Engineer: A helical tyrosine, surrounded by binder side chains, marks this site on 30S ribosomal protein S25e from the TACK group.

The target sequence is: MSKRRREKAESAKEAPLLSESVEVRVLSPEIVKAVEKAVSRMKVITPYSVASSLKIPMSTAKKALRALEDEGKISPVVKSWKIVIYARGRGGE

The starting minibinder is: DEDEEEFEEMKKIEKKMKKFLKKEIGPEVSPEQLEFMTEVFFAVYAAMKSKKDVDEKKIEKMMKLIFSVTGVKISEKHIKLFIKAFIKYIKKND

Here is the predicted structure of the unmutated complex.
Amino acid sequence: MSKRRREKAESAKEAPLLSESVEVRVLSPEIVKAVEKAVSRMKVITPYSVASSLKIPMSTAKKALRALEDEGKISPVVKSWKIVIYARGRGGE
Amino acid sequence: DEDEEEFEEMKKIEKKMKKFLKKEIGPEVSPEQLEFMTEVFFAVYAAMKSKKDVDEKKIEKMMKLIFSVTGVKISEKHIKLFIKAFIKYIKKND
Repeated sequence: MSKRRREKAESAKEAPLLSESVEVRVLSPEIVKAVEKAVSRMKVITPYSVASSLKIPMSTAKKALRALEDEGKISPVVKSWKIVIYARGRGGE
Repeated sequence: DEDEEEFEEMKKIEKKMKKFLKKEIGPEVSPEQLEFMTEVFFAVYAAMKSKKDVDEKKIEKMMKLIFSVTGVKISEKHIKLFIKAFIKYIKKND
């Protein structure tokens, strides 16, 4: 008879997925732009450092950084099976 | 949520590592250098964390590459200090 149980997804609410997590999980131009700005100030660029700095999920940070890499704005310095360490690419932005 | 759980784990490791580095190399470097070295230290550790075989040469190469591409000037003395601290940390937290 636990009330908290009945709404694991929907009252707490689907909330982890529907409120913030869903929006942030979808890679929007606004998020990519925010990440681009953040990395311009960073010396060591990782998904963790971006997620920590912008208070976004690590999965979102990974996707945004991959998008910036594809655009040539950052370059992978170290690729491991679990994490990629980036540096800013040529072009300065 | 795998990524979020990983984030929380990395956050705990970062705190522990900052403490270690402050004691280990803090007296030898400026506060600004310590902060940067901590960032590099943590990033490399996270990249190597899942490997049982720690290759000191790979770690050194990785760190030197990061220092080079970030444009941060680090003396050879400090690089050696950093690598020593890194290996010590890994052996201790094996």

Analyst: That tyrosine is Y48, and binder residues F7, M10, K11, E14 and F42 gather around it. The binder's second and third helices also cover target strand residues V77, V78 and I85. All structures and binding effects here are computed and would need confirming by experiment.

Engineer: Binder E39 grazes target V44, and binder M62 rests against target V78. Is E39D+M62Q expected to enhance or reduce affinity?

Analyst: It is expected to do neither, so the starting design remains the template. D39 still grazes target V44, Q62 keeps little contact with target V78, and binder A47 loses its backbone hydrogen bond to target S80. Neither weakened contact seems essential.

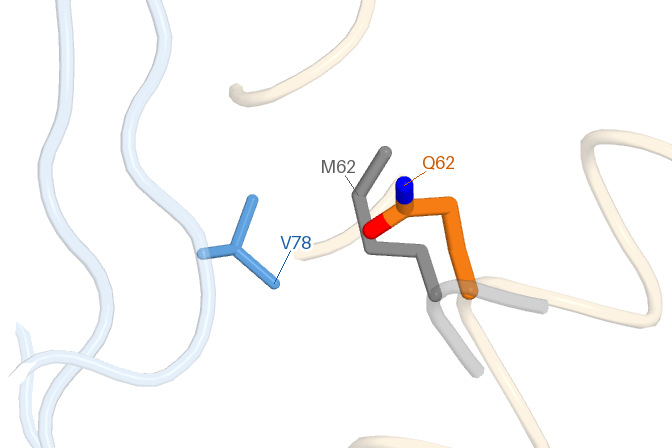
M62Q beside target V78, with the old side chain gray, the new one orange and target residues blue. Throughout, dashed lines are the polar contacts of just the one model drawn; the description keeps to bonds found in a majority of the models.

Engineer: Binder F7, in helix 1, nestles among target Y48, A51, S52 and M58. Binder A47, in helix 2, meets target S80 and I83. Does F7I+A47L make a weaker binder?

Analyst: Yes, it is predicted to be weaker, and no reliable bound structure emerges. Isoleucine may not replace the broad aromatic ring, or leucine may crowd the target loop.

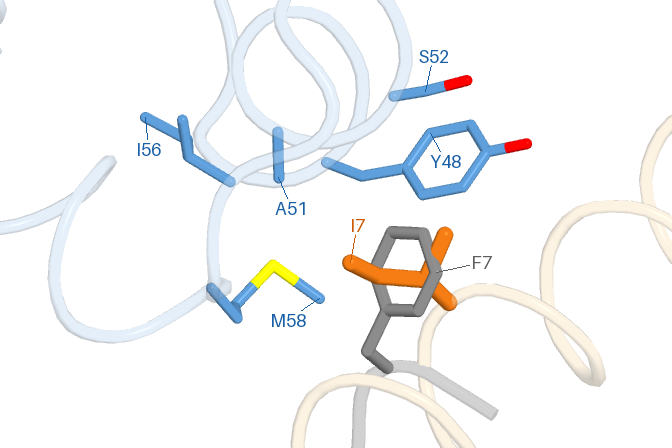
F7I among target Y48, A51, S52, I56 and M58.

Engineer: Binder S50 has no consistent partner, while L65 in helix 3 touches target V77. What's the binding verdict on S50L+L65W?

Analyst: Unfavorable, with weaker predicted binding. The binder cannot be placed with confidence, so the new contacts are unknown. Both substitutions add bulk, and either might obstruct the fit.

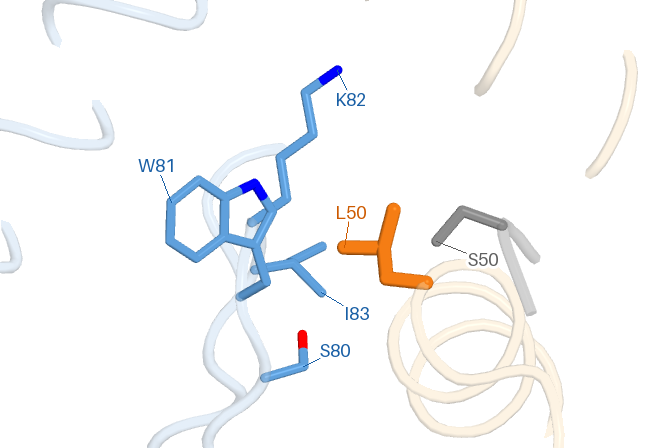
S50L near target S80, W81, K82 and I83.

Engineer: Binder V69, in helix 3, lies against target V77 and A87. Is binding impaired by V69A?

Analyst: No, predicted binding is enhanced, and this variant becomes the template. Alanine keeps only the contact with target V77. Binder E39 settles against target V44, while binder E6 loses its salt bridge to target K62 and binder L65 eases off target V77. A smaller side chain may let the helices seat better.

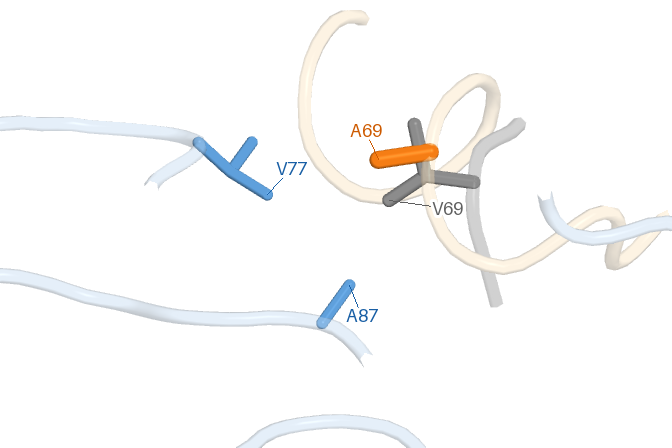
V69A beside target V77 and A87.

Engineer: Binder E4 hydrogen-bonds to the backbone of target M58, and binder A46 skims target K82 and I83. What is the expected outcome of E4T+A46L?

Analyst: Binding is expected to be unchanged, and the template stays. T4 loses the bond, but binder D3 gains bonds to the backbone of target M58 and S59. L46 takes over target I83 from binder A47, and binder K11 leaves target Y48. Gains and losses may cancel.

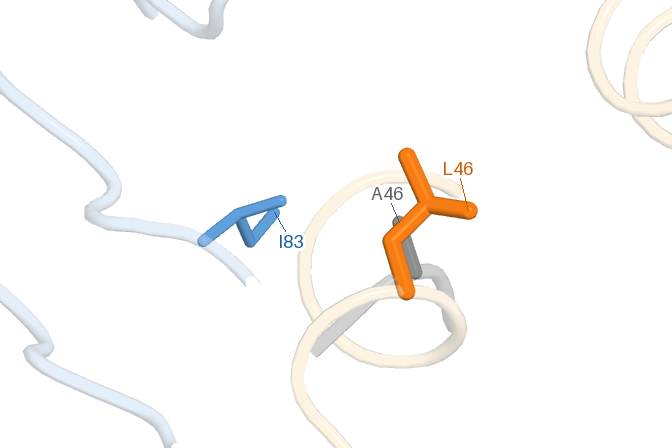
A46L beside target I83.

Engineer: Binder E14 lies against target Y48 and hydrogen-bonds to it, and binder E4 has its bond to target M58. With E4P+E14I, would binding get stronger?

Analyst: No, it is predicted to weaken instead. Neither new residue holds a target contact, and binder K11 and A47 lose target Y48 and I83, respectively. The missing hydrogen bonds could be responsible, or proline could alter the start of helix 1.

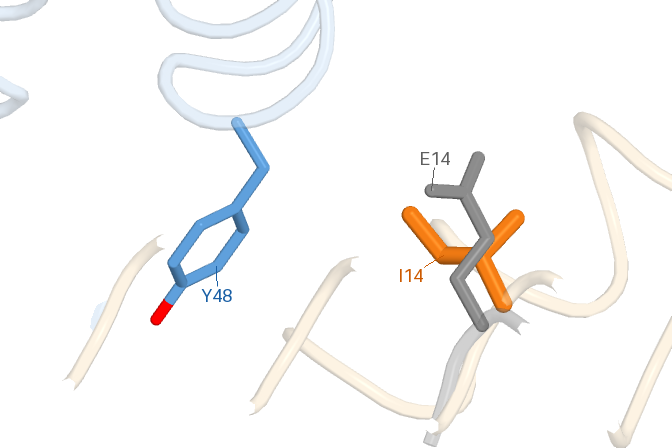
E14I near target Y48.

Engineer: Binder A47 touches target I83, and binder L65 now only brushes target V77 and V78. Should A47M+L65M raise or lower affinity?

Analyst: It is expected to lower it. M47 reaches target V78, I83 and I85, and M65 meets target V77, but binder K49 and M62 lose target W81 and V78, respectively. Bulk at position 47 may displace neighbors, which would also fit the A47L variant, though neither isolates it.

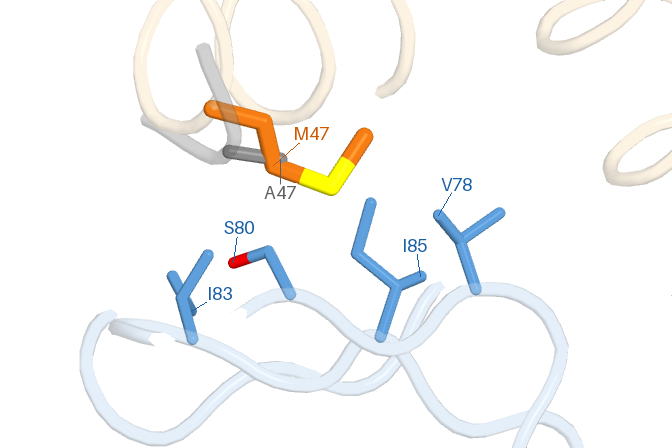
A47M among target V78, S80, I83 and I85.

Engineer: Binder K11 lies alongside target Y48. Does K11E weaken the binder?

Analyst: No, computed binding is about the same, so the template keeps lysine. Glutamate still touches the ring, and binder D3 gains contacts with target P57 and S59. The carbon stretch of side chain 11 probably matters more than its charge.

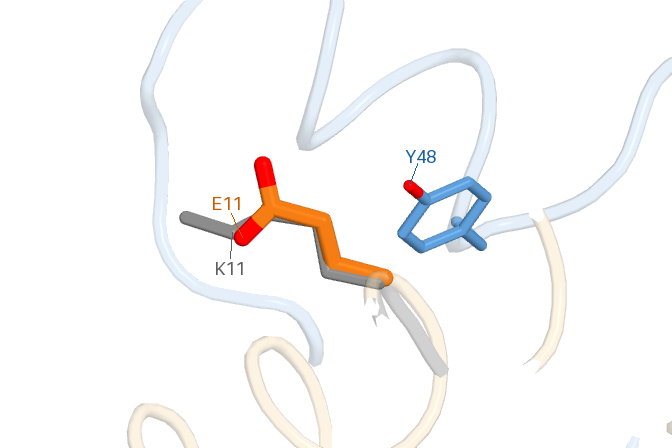
K11E beside target Y48, with the old binder overlaid on the new pose.

Engineer: Binder E14 has its hydrogen bond to target Y48, and binder K49 leans on target W81. What's the verdict on E14H+K49A?

Analyst: Favorable: predicted binding is stronger, and both join the template. H14 contacts target Y48 without the hydrogen bond, and A49 meets target W81 and K82. Binder D3 gains hydrogen bonds to target S59, and binder E6 regains its salt bridge to target K62. Ring against ring packing could help, as could removing a positive charge near a target lysine.

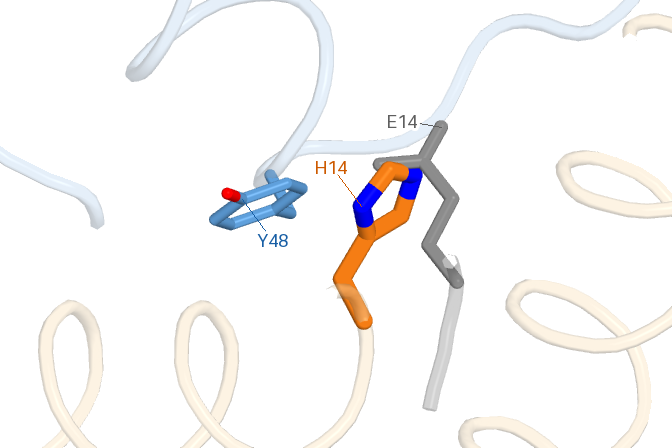
E14H beside target Y48.

Engineer: In helix 2, binder E32 has no lasting target contact, and A43 sits against target I85. Does E32F+A43L impair binding?

Analyst: Yes, severely in the prediction, which offers no dependable bound arrangement. Leucine may be too large where the helix meets the target strand, although E32F could also contribute.

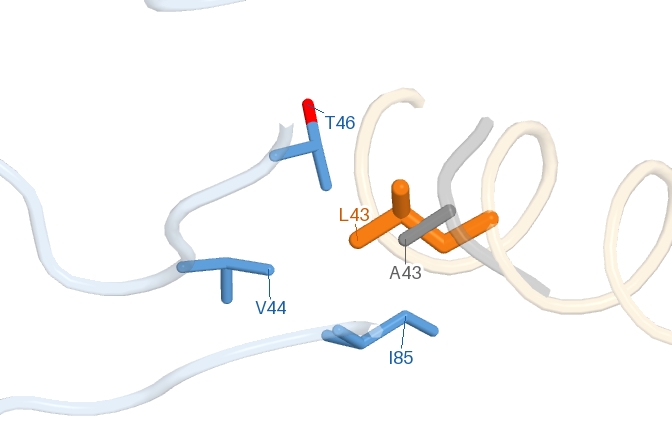
A43L near target V44, T46 and I85.

Engineer: Binder K11 still touches target Y48, now with H14 nearby. What outcome is expected from K11E on this template?

Analyst: Probably unchanged binding in the model, so it is not carried forward. E11 keeps the tyrosine contact, again suggesting that either charge is tolerated.

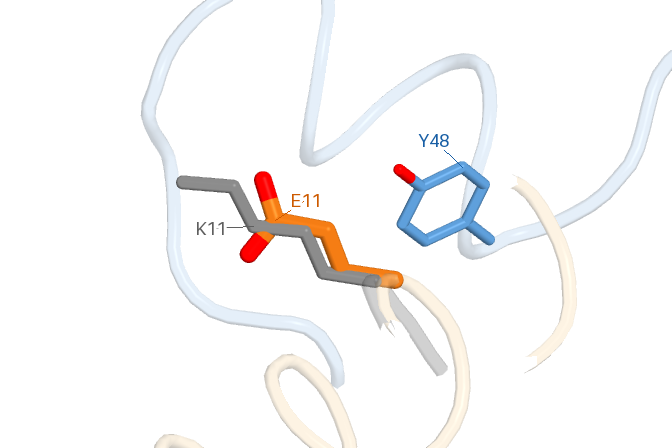
K11E beside target Y48.

Engineer: Binder E8 has no regular target partner, and binder A43 rests on target I85. Would E8R+A43G strengthen binding?

Analyst: Yes, it is predicted to, and this becomes the template. R8 stays free of the target, and G43 only skims target I83 and I85. Binder A46 and I66 gain target I83 and V78, respectively, though binder A47 loses a backbone hydrogen bond to target S80. Removing the methyl may let neighbors approach, but arginine could act through overall charge.

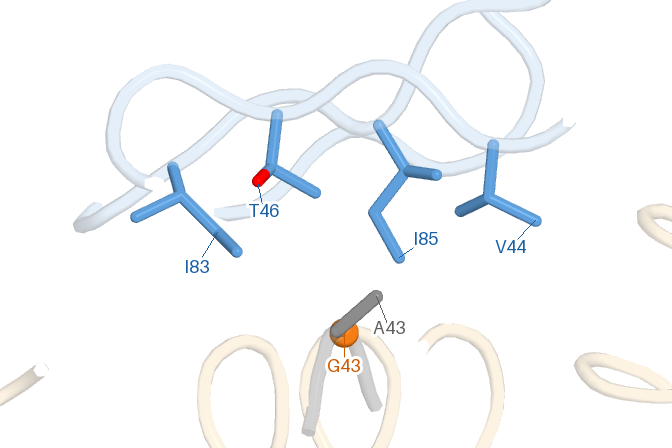
A43G near target V44, T46, I83 and I85.

Engineer: Binder T70, in helix 3, contacts target K43, and binder K11 contacts target Y48. Is K11E+T70I expected to enhance or reduce affinity?

Analyst: It is expected to reduce it greatly. Both contacts survive, I70 adds target A87, and binder I66 adds target V77, so the contacts don't explain the drop. Since K11E alone is neutral on earlier templates, T70I is the likelier cause, perhaps because threonine's hydroxyl suits the neighboring target lysine.

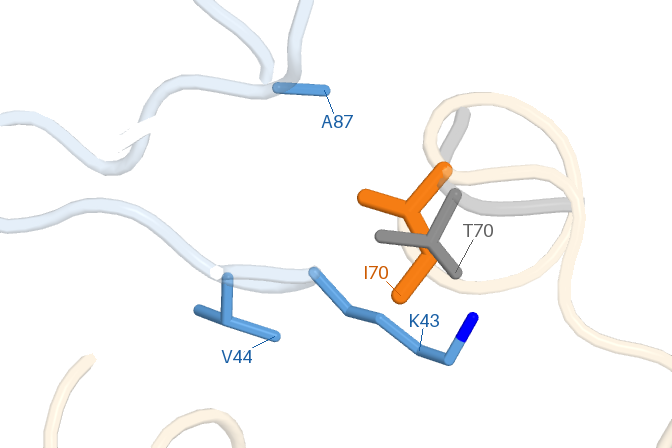
T70I near target K43, V44 and A87.

Engineer: Neither binder D1, at the chain's tip, nor M17, in helix 1, steadily engages the target. Does D1Q+M17A make a weaker binder?

Analyst: No, modelled binding is unchanged, and so is the template. The new residues also stay off the target, which probably explains it. Binder I66 gains target V77 as binder A46 loses target I83.

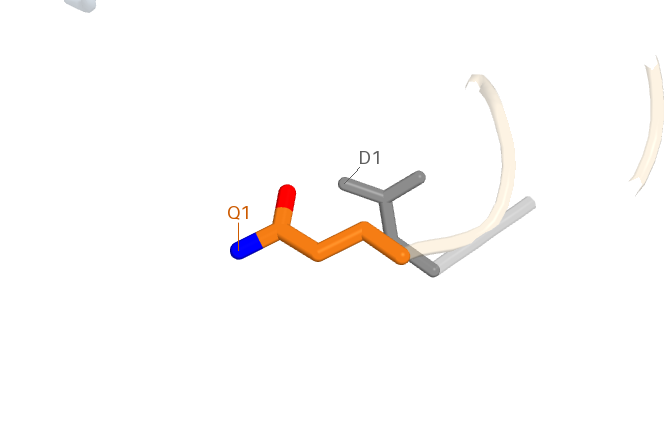
D1Q, with the old binder overlaid on the new pose and no target residue close enough to draw.

Engineer: Binder D3 touches target P57 and hydrogen-bonds to both backbone and side chain of target S59. Binder E39 lies against target V44. What's the verdict on D3R+E39Q?

Analyst: Unfavorable, with far weaker predicted binding. R3 merely brushes target S59, while Q39 keeps target V44. Arginine's side chain cannot accept hydrogen bonds as aspartate's does, a plausible cause, but losing the charge at 39 may matter too.

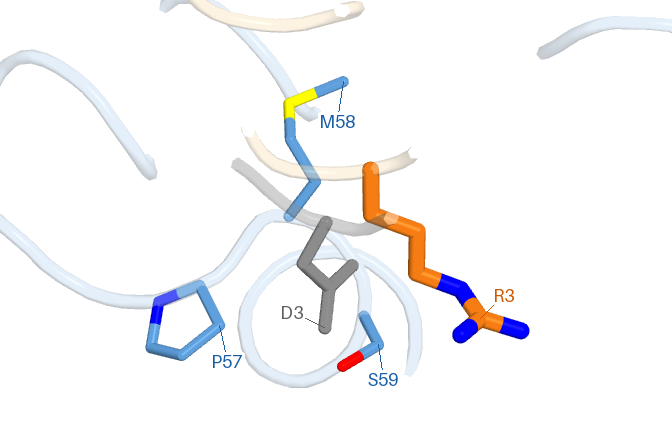
D3R near target P57, M58 and S59.

Engineer: Binder E39 and T70 meet the adjacent target loop residues V44 and K43. Is binding impaired by E39K+T70A?

Analyst: Yes, the predicted loss is large. Both contacts persist and so offer no explanation. K39 might repel target K43, or position 70 might again miss its hydroxyl.

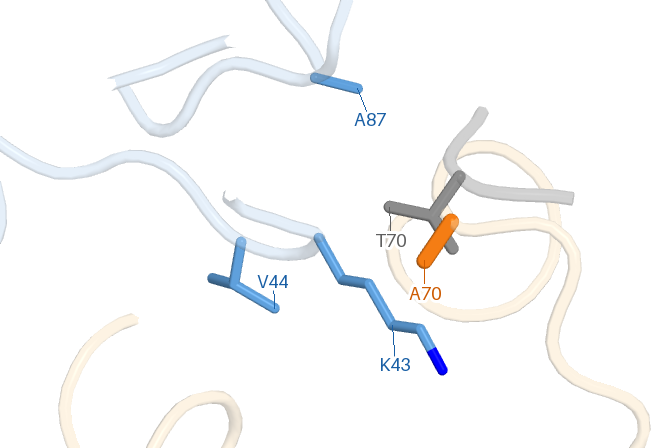
T70A near target K43, V44 and A87.

Engineer: The binder's own V44 grazes target I85, and its A46 touches target I83. What is the expected outcome of V44L+A46V?

Analyst: Improved binding is expected, and both enter the template. L44 lightly contacts target V78 and I85, and V46 keeps target I83. Slightly larger nonpolar groups may fill this hydrophobic patch better, though their contributions can't be separated.

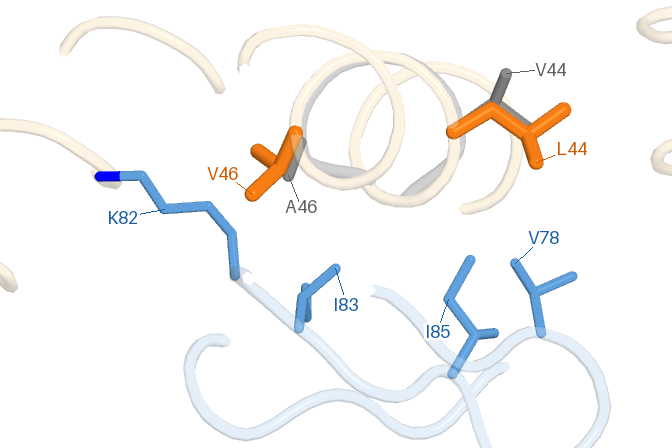
V44L+A46V near target V78, K82, I83 and I85.

Engineer: Which design comes out best overall?

Analyst: This one, carrying E8R+E14H+A43G+V44L+A46V+K49A+V69A. It is predicted to bind far better than the start, and its interface is modelled with confidence.

Its sequence is: DEDEEEFREMKKIHKKMKKFLKKEIGPEVSPEQLEFMTEVFFGLYVAMASKKDVDEKKIEKMMKLIFSATGVKISEKHIKLFIKAFIKYIKKND

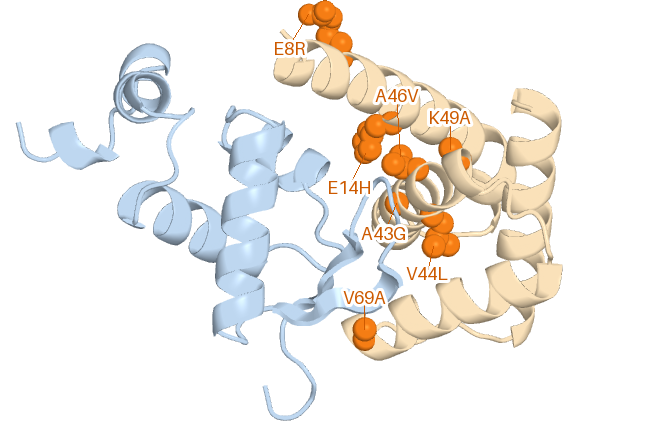
The final complex, with the target pale blue, the binder pale orange and side chains that differ from the start as orange spheres.

Engineer: What does this target want from a binder?

Analyst: The predictions favor surrounding target Y48 with rings and long side chains: binder F7, M10, H14 and F42, with lysine or glutamate at 11. Acidic binder D3 and E6 add hydrogen bonds to target S59 and a salt bridge to target K62. Binder F36, E39, T70 and V72 cover target K43 and V44, where an acid at 39 and threonine at 70 appear safest.

Along the target's hydrophobic strands and neighboring loop, they favor small binder residues at 43, 47 and 69, with moderately sized nonpolar ones at 44, 46 and 66. They discourage variants that add bulk at 43 or 47, replace D3, F7 or T70, remove the acid at 39, or carry S50L+L65W or E4P+E14I. Among the predicted gains only V69A is isolated, so most of these preferences are inferred from paired substitutions.